# Fitting an antibody to a DksA C4-type domain protein

The surface covered by this antibody lay near the C-terminus of a DksA C4-type domain-containing protein from an unclassified member of the Halobacteriales. It consisted of short strands and loops bearing aromatic, charged and cysteine residues.

Target sequence: MADQTDTEEEQRTTEEEPEESTQEESLDEDIVVDIDSAADSETQLDQLQETVRNQNEEIDELQGLLMDLSTRVADDGGMGVCTDCHGAVVKTKGWFQPTTIECQRCGRVYHEY

Starting heavy and light variable domains: VH: EVKLEESGGGLVQPGGSMKLSCVASGFSLKWSPVNWVRQSPEKGLEWVAEIGRKSSNYGTHYAESVKGRFTISRDDSKSSVYLQMNNLRPEDTGIYYCTRIVAYHLKYWGQGTLVTVSA VL: DIVLTQSPASLAVSLGQRATISCRASESVTYDGDSYLNWFQQKPGQPPKLLIYSASNLESGVPARFSGSGSGTDFSLNIHPMEEDDIAMYFCQQGVTESLTFGGGTKLEIK

A model of the two together, with the target as the first chain:
Amino acid sequence: MADQTDTEEEQRTTEEEPEESTQEESLDEDIVVDIDSAADSETQLDQLQETVRNQNEEIDELQGLLMDLSTRVADDGGMGVCTDCHGAVVKTKGWFQPTTIECQRCGRVYHEY
Amino acid sequence: EVKLEESGGGLVQPGGSMKLSCVASGFSLKWSPVNWVRQSPEKGLEWVAEIGRKSSNYGTHYAESVKGRFTISRDDSKSSVYLQMNNLRPEDTGIYYCTRIVAYHLKYWGQGTLVTVSA
Amino acid sequence: DIVLTQSPASLAVSLGQRATISCRASESVTYDGDSYLNWFQQKPGQPPKLLIYSASNLESGVPARFSGSGSGTDFSLNIHPMEEDDIAMYFCQQGVTESLTFGGGTKLEIK
Repeated sequence: MADQTDTEEEQRTTEEEPEESTQEESLDEDIVVDIDSAADSETQLDQLQETVRNQNEEIDELQGLLMDLSTRVADDGGMGVCTDCHGAVVKTKGWFQPTTIECQRCGRVYHEY
Repeated sequence: EVKLEESGGGLVQPGGSMKLSCVASGFSLKWSPVNWVRQSPEKGLEWVAEIGRKSSNYGTHYAESVKGRFTISRDDSKSSVYLQMNNLRPEDTGIYYCTRIVAYHLKYWGQGTLVTVSA
Repeated sequence: DIVLTQSPASLAVSLGQRATISCRASESVTYDGDSYLNWFQQKPGQPPKLLIYSASNLESGVPARFSGSGSGTDFSLNIHPMEEDDIAMYFCQQGVTESLTFGGGTKLEIK
């Protein structure tokens, strides 16, 4: 569990130390080792799930900031970047239709006046 | 990568009915108004119907030649638009395209589906 | 409905030369400084493809040899220099979200 799991996977061995013995060992501690190993795997899974959740939150926040920036740039007459397709996000004017800020490639609408 | 695919065309007798489907892939369809445009040798390209996106409350508009006979609808959860055509006439014969509006222009078109109305 | 009249109905142009296609609208399609007139190319067996929007704006991916001009009721599509790939039908179109109409088309060929 200590960050060395598989670190040493290199040549991984045991040591006692960071690098492993390469002796093959057929352990018949399977029941106990399997129980201990399953618990370690469950803990690693929980930690990975937490990391993924935190990364998803950060991605959502960054996407929101990008959408806000693109909308502001387009409102000032510039060109933003679409979060869905990377197309140009610009202020768009239609005949008898609302002015929008939208992607010129996929049509995603960021704002309607 | 953006693709529209029409289906449901075929041969039908005058007075009959037919339902066309248009399925979009690539970019989400929900942001776009969608139109049906038909083409025949005699009349060229003719606009048929439009359905707006959610912000227009899915407003619909029809050419006078089809008003009362055709009904356009959409299901954004299936990325699909439909054209129900009733009381078909020989002059409704043509290739029917679905096309989606992006930035107020007819930017993406399907390959079309042939509708033949013949006695 | 606004009627769009294209001329000529058929046009043959030598490679490397200029092709000019006209579209005349029965009513002005220019409103508040913006012209709501588009141009499409259609090759046999294919759907129409947008070339020019709002009279003069080149659609993404369309070669720079295509250009559009005009306002009010008189519009033109220019192709210079003419290339073999440009053999097609060309249509003008007005309207955007309610009542749309198309021109009758112009067949462009190599002379």

Residues are numbered sequentially along each chain, rather than by an antibody convention. All structures and binding changes described here were computed, not measured.

At the start, the heavy chain covered mainly the target's stretch from Glu102 to Glu112, while the light chain met Lys93 through Gln97. Each round mutated the best design so far, called the incumbent.

## Round 1: heavy Y104D

For heavy Y104D, the predicted binding verdict was neutral. In CDR-H3, the tyrosine had rested against target Thr92, Lys93, Gly94 and Gln97 and hydrogen-bonded to the Pro98 backbone. The shorter aspartate reached only Gly94. New contacts elsewhere, including those of light Val96 with target Trp95, may have compensated. The incumbent stayed.

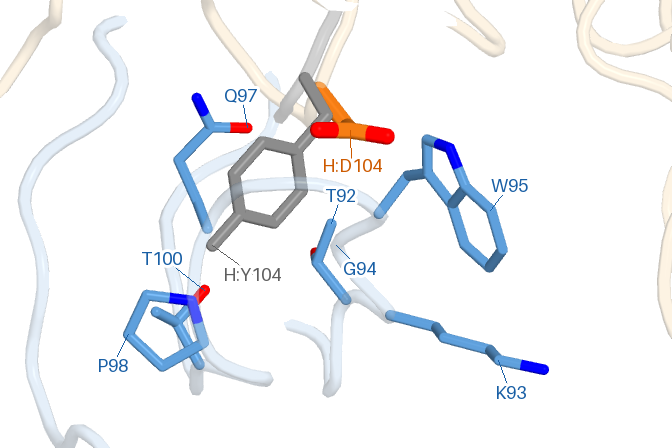
Heavy Y104D near target Thr92, Gly94, Gln97 and Pro98, with the old side chain gray, the new one orange and target residues blue. In every panel, a dashed line is a polar contact in that particular model; the text follows the consensus of the predictions, so the two can differ.

## Round 2: heavy G52Q and Y104H, light T97M

Heavy G52Q and Y104H with light T97M helped predicted binding. Heavy His104, a ring with polar nitrogens, lay against target Thr92 and Gly94 and hydrogen-bonded to Thr100 and the Thr92 backbone. In CDR-L3, light Met97 traded threonine's hydrogen bond to target Gln97 for nonpolar contact with Phe96. Heavy position 52 had no lasting contact before or after. No single mutation could be credited, and all three entered the incumbent.

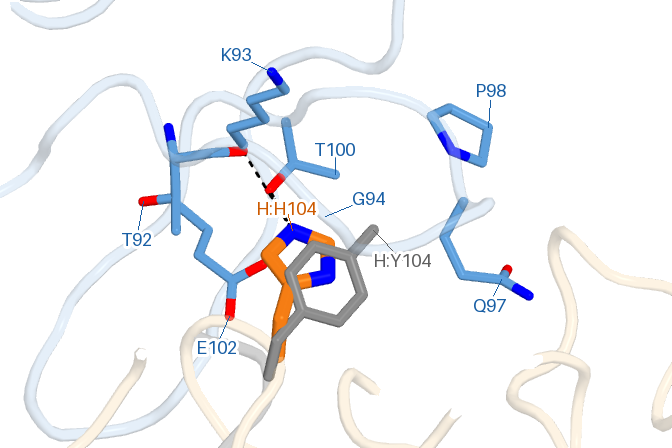
Heavy Y104H beside target Thr92, Gly94 and Thr100.

## Round 3: heavy W31P, light D34S and L37S

Heavy W31P with light D34S and L37S seemed to leave predicted affinity lower. In CDR-H1, tryptophan had covered target Gly107, Arg108 and Val109, whereas proline missed Val109. Light Ser34 gave up a salt bridge to target Lys93, and light Ser37 lost a marginal touch on Trp95. Reduced coverage and lost charge pairing were both plausible causes. None was retained.

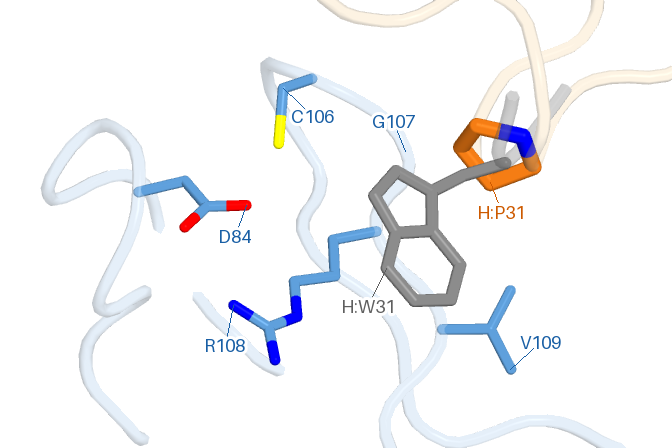
Heavy W31P beside target Gly107, Arg108 and Val109.

## Round 4: light Y31P

The computed verdict on light Y31P was neutral. In this incumbent the CDR-L1 tyrosine leaned on target Phe96, and proline met Trp95 instead. Light Asp32 also reached Trp95, and light Glu98 picked up Phe96. The exchange appeared roughly even, and tyrosine stayed.

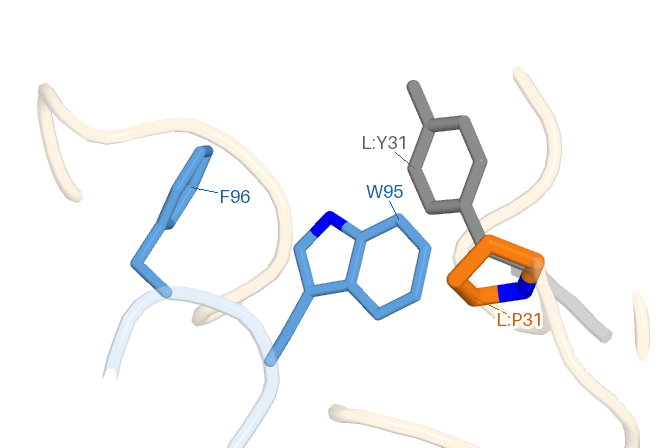
Light Y31P beside target Trp95 and Phe96.

## Round 5: light G95R

The light G95R change helped modelled binding. Glycine in CDR-L3 had only grazed target Trp95, but arginine lay against Phe96, as did light Glu98, while light Tyr31 left that ring. Arginine's long chain and flat, charged tip suit an aromatic face, which may explain the gain. Heavy His104 also shifted from target Gly94 and Thr100 toward Gln97 and Pro98. This became the incumbent.

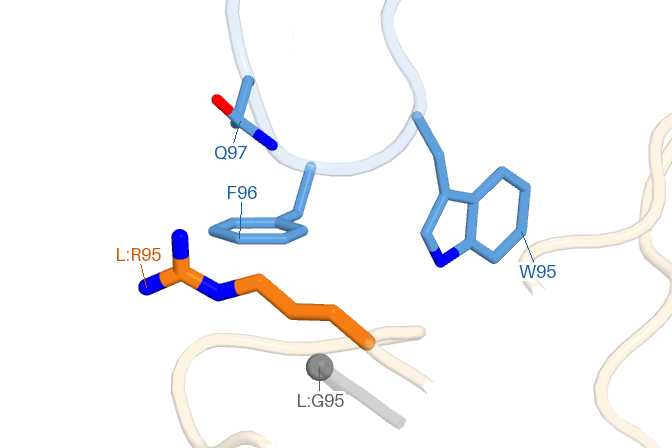
Light G95R beside target Trp95, Phe96 and Gln97.

## Round 6: heavy S55R

Heavy S55R appeared to leave predicted affinity lower. In CDR-H2, serine's hydrogen bond to target Glu112 became a salt bridge, so the contacts alone did not explain the decline. Heavy Arg53 had paired with that glutamate from the start, and a second positive charge nearby may have been unwelcome. Serine was kept.

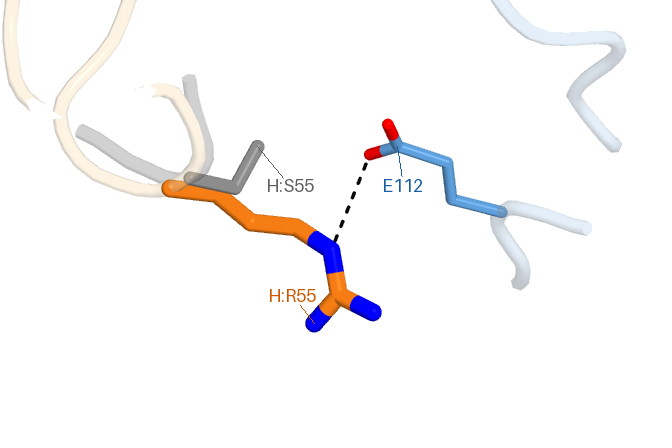
Heavy S55R beside target Glu112.

## Round 7: heavy A103I and Y108W, light Y36N

For heavy A103I and Y108W with light Y36N, the predicted verdict was strongly unfavorable. Heavy Ile103 kept its backbone hydrogen bond to target Glu102 and added contacts with Thr92, Glu102 and Gln104. Heavy Trp108 still held target Arg105, and light Asn36 still met Trp95. However, light Arg95 left target Phe96, and heavy His104 lost its bond to Pro98. Added bulk may have displaced these neighbors, though no culprit was isolated. The incumbent stood.

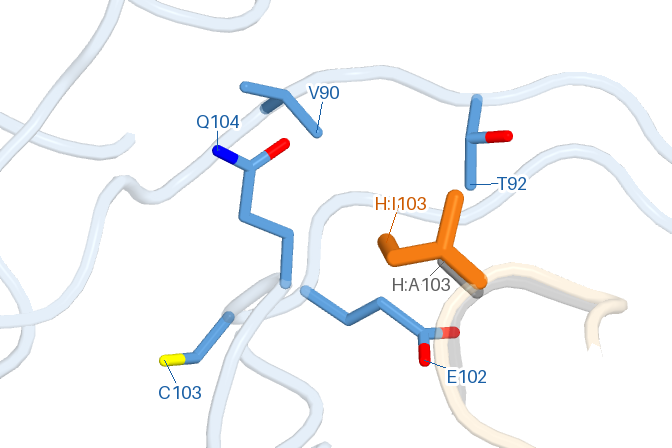
Heavy A103I beside target Thr92, Glu102 and Gln104.

## Round 8: heavy W31K

The heavy W31K change hurt predicted binding severely and was discarded. Tryptophan had spread across target Gly107, Arg108 and Val109, but lysine found no stable contact. A glycine leaves the backbone exposed to a flat ring, and a flexible positive side chain was probably a poor substitute, particularly beside arginine.

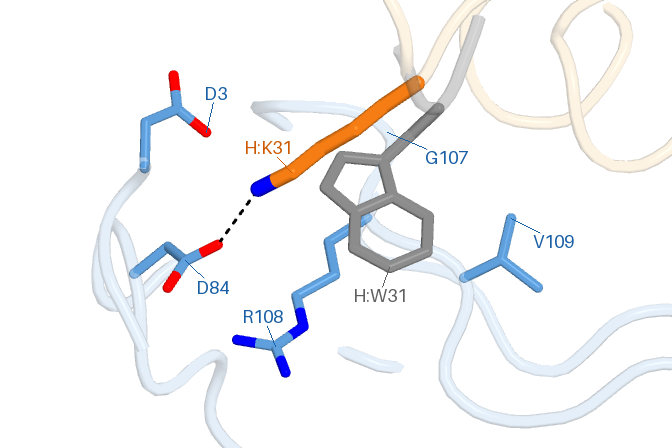
Heavy W31K near target Gly107, Arg108 and Val109.

## Round 9: heavy K107E

Heavy K107E seemed to leave expected affinity far lower. The CDR-H3 lysine had merely brushed target Gln104 and Arg105, and with glutamate the complex could not be modelled reliably. The old contacts did not explain this, since an acid near arginine might have looked attractive. Lysine, which perhaps supported the loop's shape, remained.

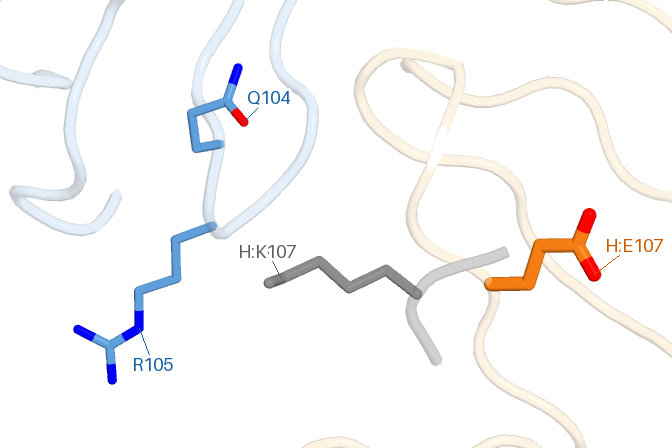
Heavy K107E near target Gln104 and Arg105.

## Round 10: heavy V102T and Y108L, light D32Q

The computed verdict on heavy V102T and Y108L with light D32Q was strongly unfavorable. Heavy Val102 had fitted against target Gln104, Cys106 and Gly107, heavy Tyr108 had held Arg105, and light Asp32 had formed a salt bridge with Lys93. The mutations altered a nonpolar contact, an aromatic ring and a charge at once. No dependable binding geometry emerged to separate their effects, and all were dropped.

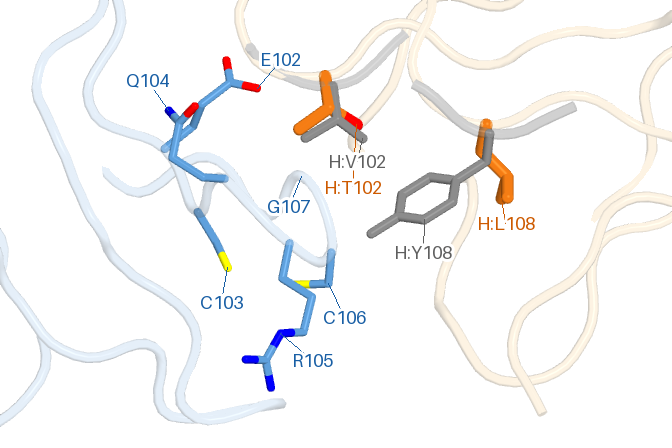
Heavy V102T and Y108L near target Gln104, Arg105, Cys106 and Gly107.

## Round 11: heavy W31N

The heavy W31N change sharply hurt modelled binding. Of the three target residues under the tryptophan, asparagine only skimmed Gly107, and heavy Phe27 lost target Arg105. Since a neutral replacement fared poorly too, the missing ring seemed a better explanation than lysine's charge alone. Tryptophan stayed.

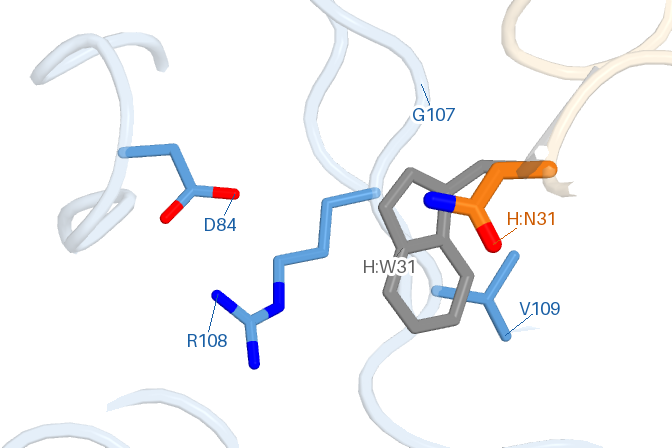
Heavy W31N near target Gly107, Arg108 and Val109.

## Round 12: light Y31P

Light Y31P, now tried alongside light Arg95, appeared to leave predicted affinity higher. Tyrosine and proline both touched target Trp95, but with proline light Asp32 joined in, while light Met97 left target Phe96. Unlike in round 4, the tyrosine had no Phe96 contact to surrender, which may explain the different outcome. Proline entered the incumbent.

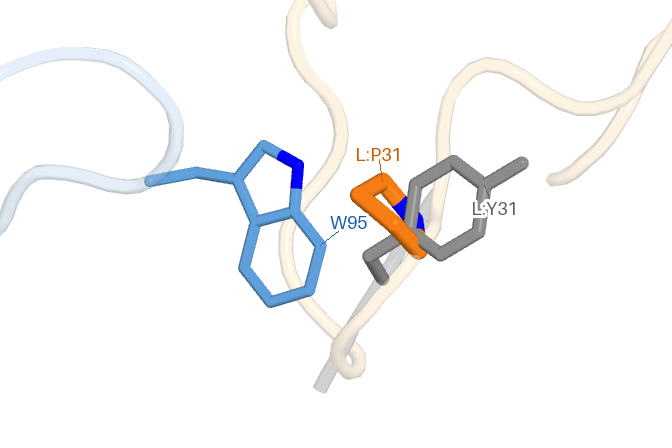
Light Y31P beside target Trp95.

## Round 13: heavy I101T, light Y36D and V96F

For heavy I101T with light Y36D and V96F, the predicted verdict was strongly unfavorable. Light Asp36 lost tyrosine's contact with target Trp95, and heavy Thr101 lost a faint touch on Gln97. Light Phe96 gave up a backbone hydrogen bond to target Trp95 and met target Phe96, which light Arg95 and Glu98 vacated. Light Asp32 also lost its salt bridge. Together the mutations apparently disrupted the grip on the aromatic loop, and none was kept.

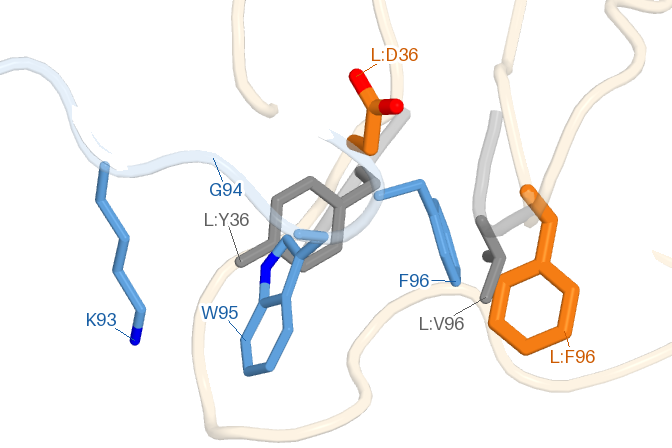
Light Y36D and V96F near target Lys93, Trp95 and Phe96.

## Round 14: heavy V102L and Y108L, light E98Q

Heavy V102L and Y108L with light E98Q hurt computed binding. Heavy Leu102 touched target Gln104 and Arg105 but no longer Cys106 or Gly107. Heavy Leu108 lost both the packing and the backbone hydrogen bond to Arg105, and heavy Phe27 lost its contacts. Light Gln98 still met target Phe96, so the heavy mutations were the likelier cause. The incumbent held.

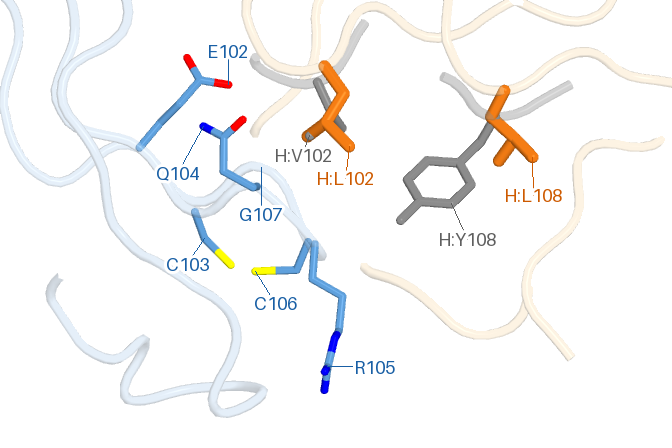
Heavy V102L and Y108L near target Gln104, Arg105, Cys106 and Gly107.

## Round 15: heavy F27G

Heavy F27G seemed to leave predicted affinity where it was. The CDR-H1 phenylalanine had touched target Cys85, Arg105 and Cys106, and glycine touched none of them. Those contacts apparently contributed little, but without an improvement phenylalanine stayed.

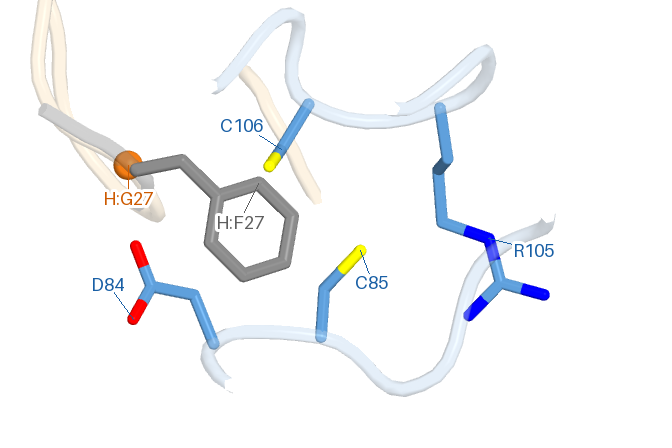
Heavy F27G near target Cys85, Arg105 and Cys106.

## Round 16: light P31F

The modelled verdict on light P31F was unfavorable. Phenylalanine still met target Trp95, but light Asp32 lost both Trp95 and its salt bridge to Lys93, and heavy His104 lost its bond to target Thr92. Proline, which was retained, may have positioned the neighboring aspartate better than either aromatic residue did.

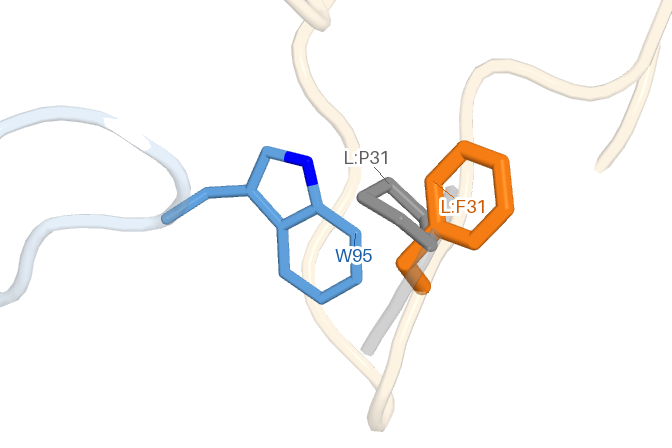
Light P31F beside target Trp95.

## What the target wants from a binder

The best design came from round 12 and carried heavy G52Q and Y104H with light Y31P, G95R and T97M. Its predicted binding was far better than that of the starting antibody, although confidence in the modelled interface was only moderate.

Final sequences: VH: EVKLEESGGGLVQPGGSMKLSCVASGFSLKWSPVNWVRQSPEKGLEWVAEIQRKSSNYGTHYAESVKGRFTISRDDSKSSVYLQMNNLRPEDTGIYYCTRIVAHHLKYWGQGTLVTVSA VL: DIVLTQSPASLAVSLGQRATISCRASESVTPDGDSYLNWFQQKPGQPPKLLIYSASNLESGVPARFSGSGSGTDFSLNIHPMEEDDIAMYFCQQRVMESLTFGGGTKLEIK

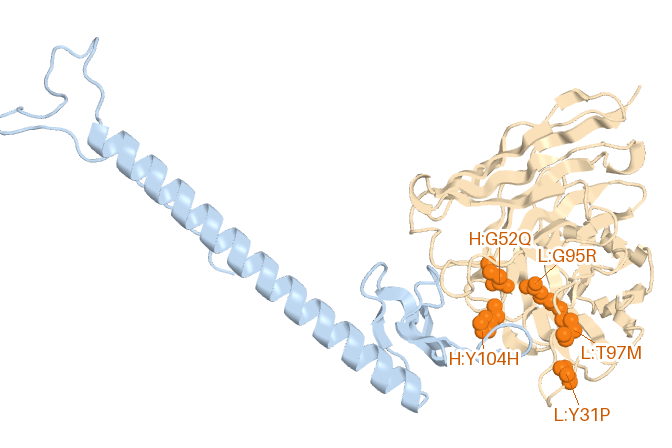
The final complex, with the target pale blue, the binder pale orange and side chains that differ from the start shown as orange spheres.

On the heavy chain, the predictions favored a broad aromatic ring at position 31 over target Gly107 to Val109, a small polar Ser55 beside Arg53 at target Glu112, and lysine over glutamate at 107. Compact Val102 and Ala103, Tyr108 against target Arg105, and His104 hydrogen-bonding near target Thr92 were also preferred, though on evidence from combined mutations. Heavy Phe27 appeared dispensable.

On the light chain, they favored Arg95 against target Phe96 and, with it, Pro31 against target Trp95. Combined mutations further suggested keeping Tyr36 and Val96 at Trp95, and the acidic Asp32 and Asp34 at target Lys93.

The predictions argued against removing the heavy Trp31 ring, reversing the charge at heavy 107, adding arginine at heavy 55, or returning an aromatic residue to light 31.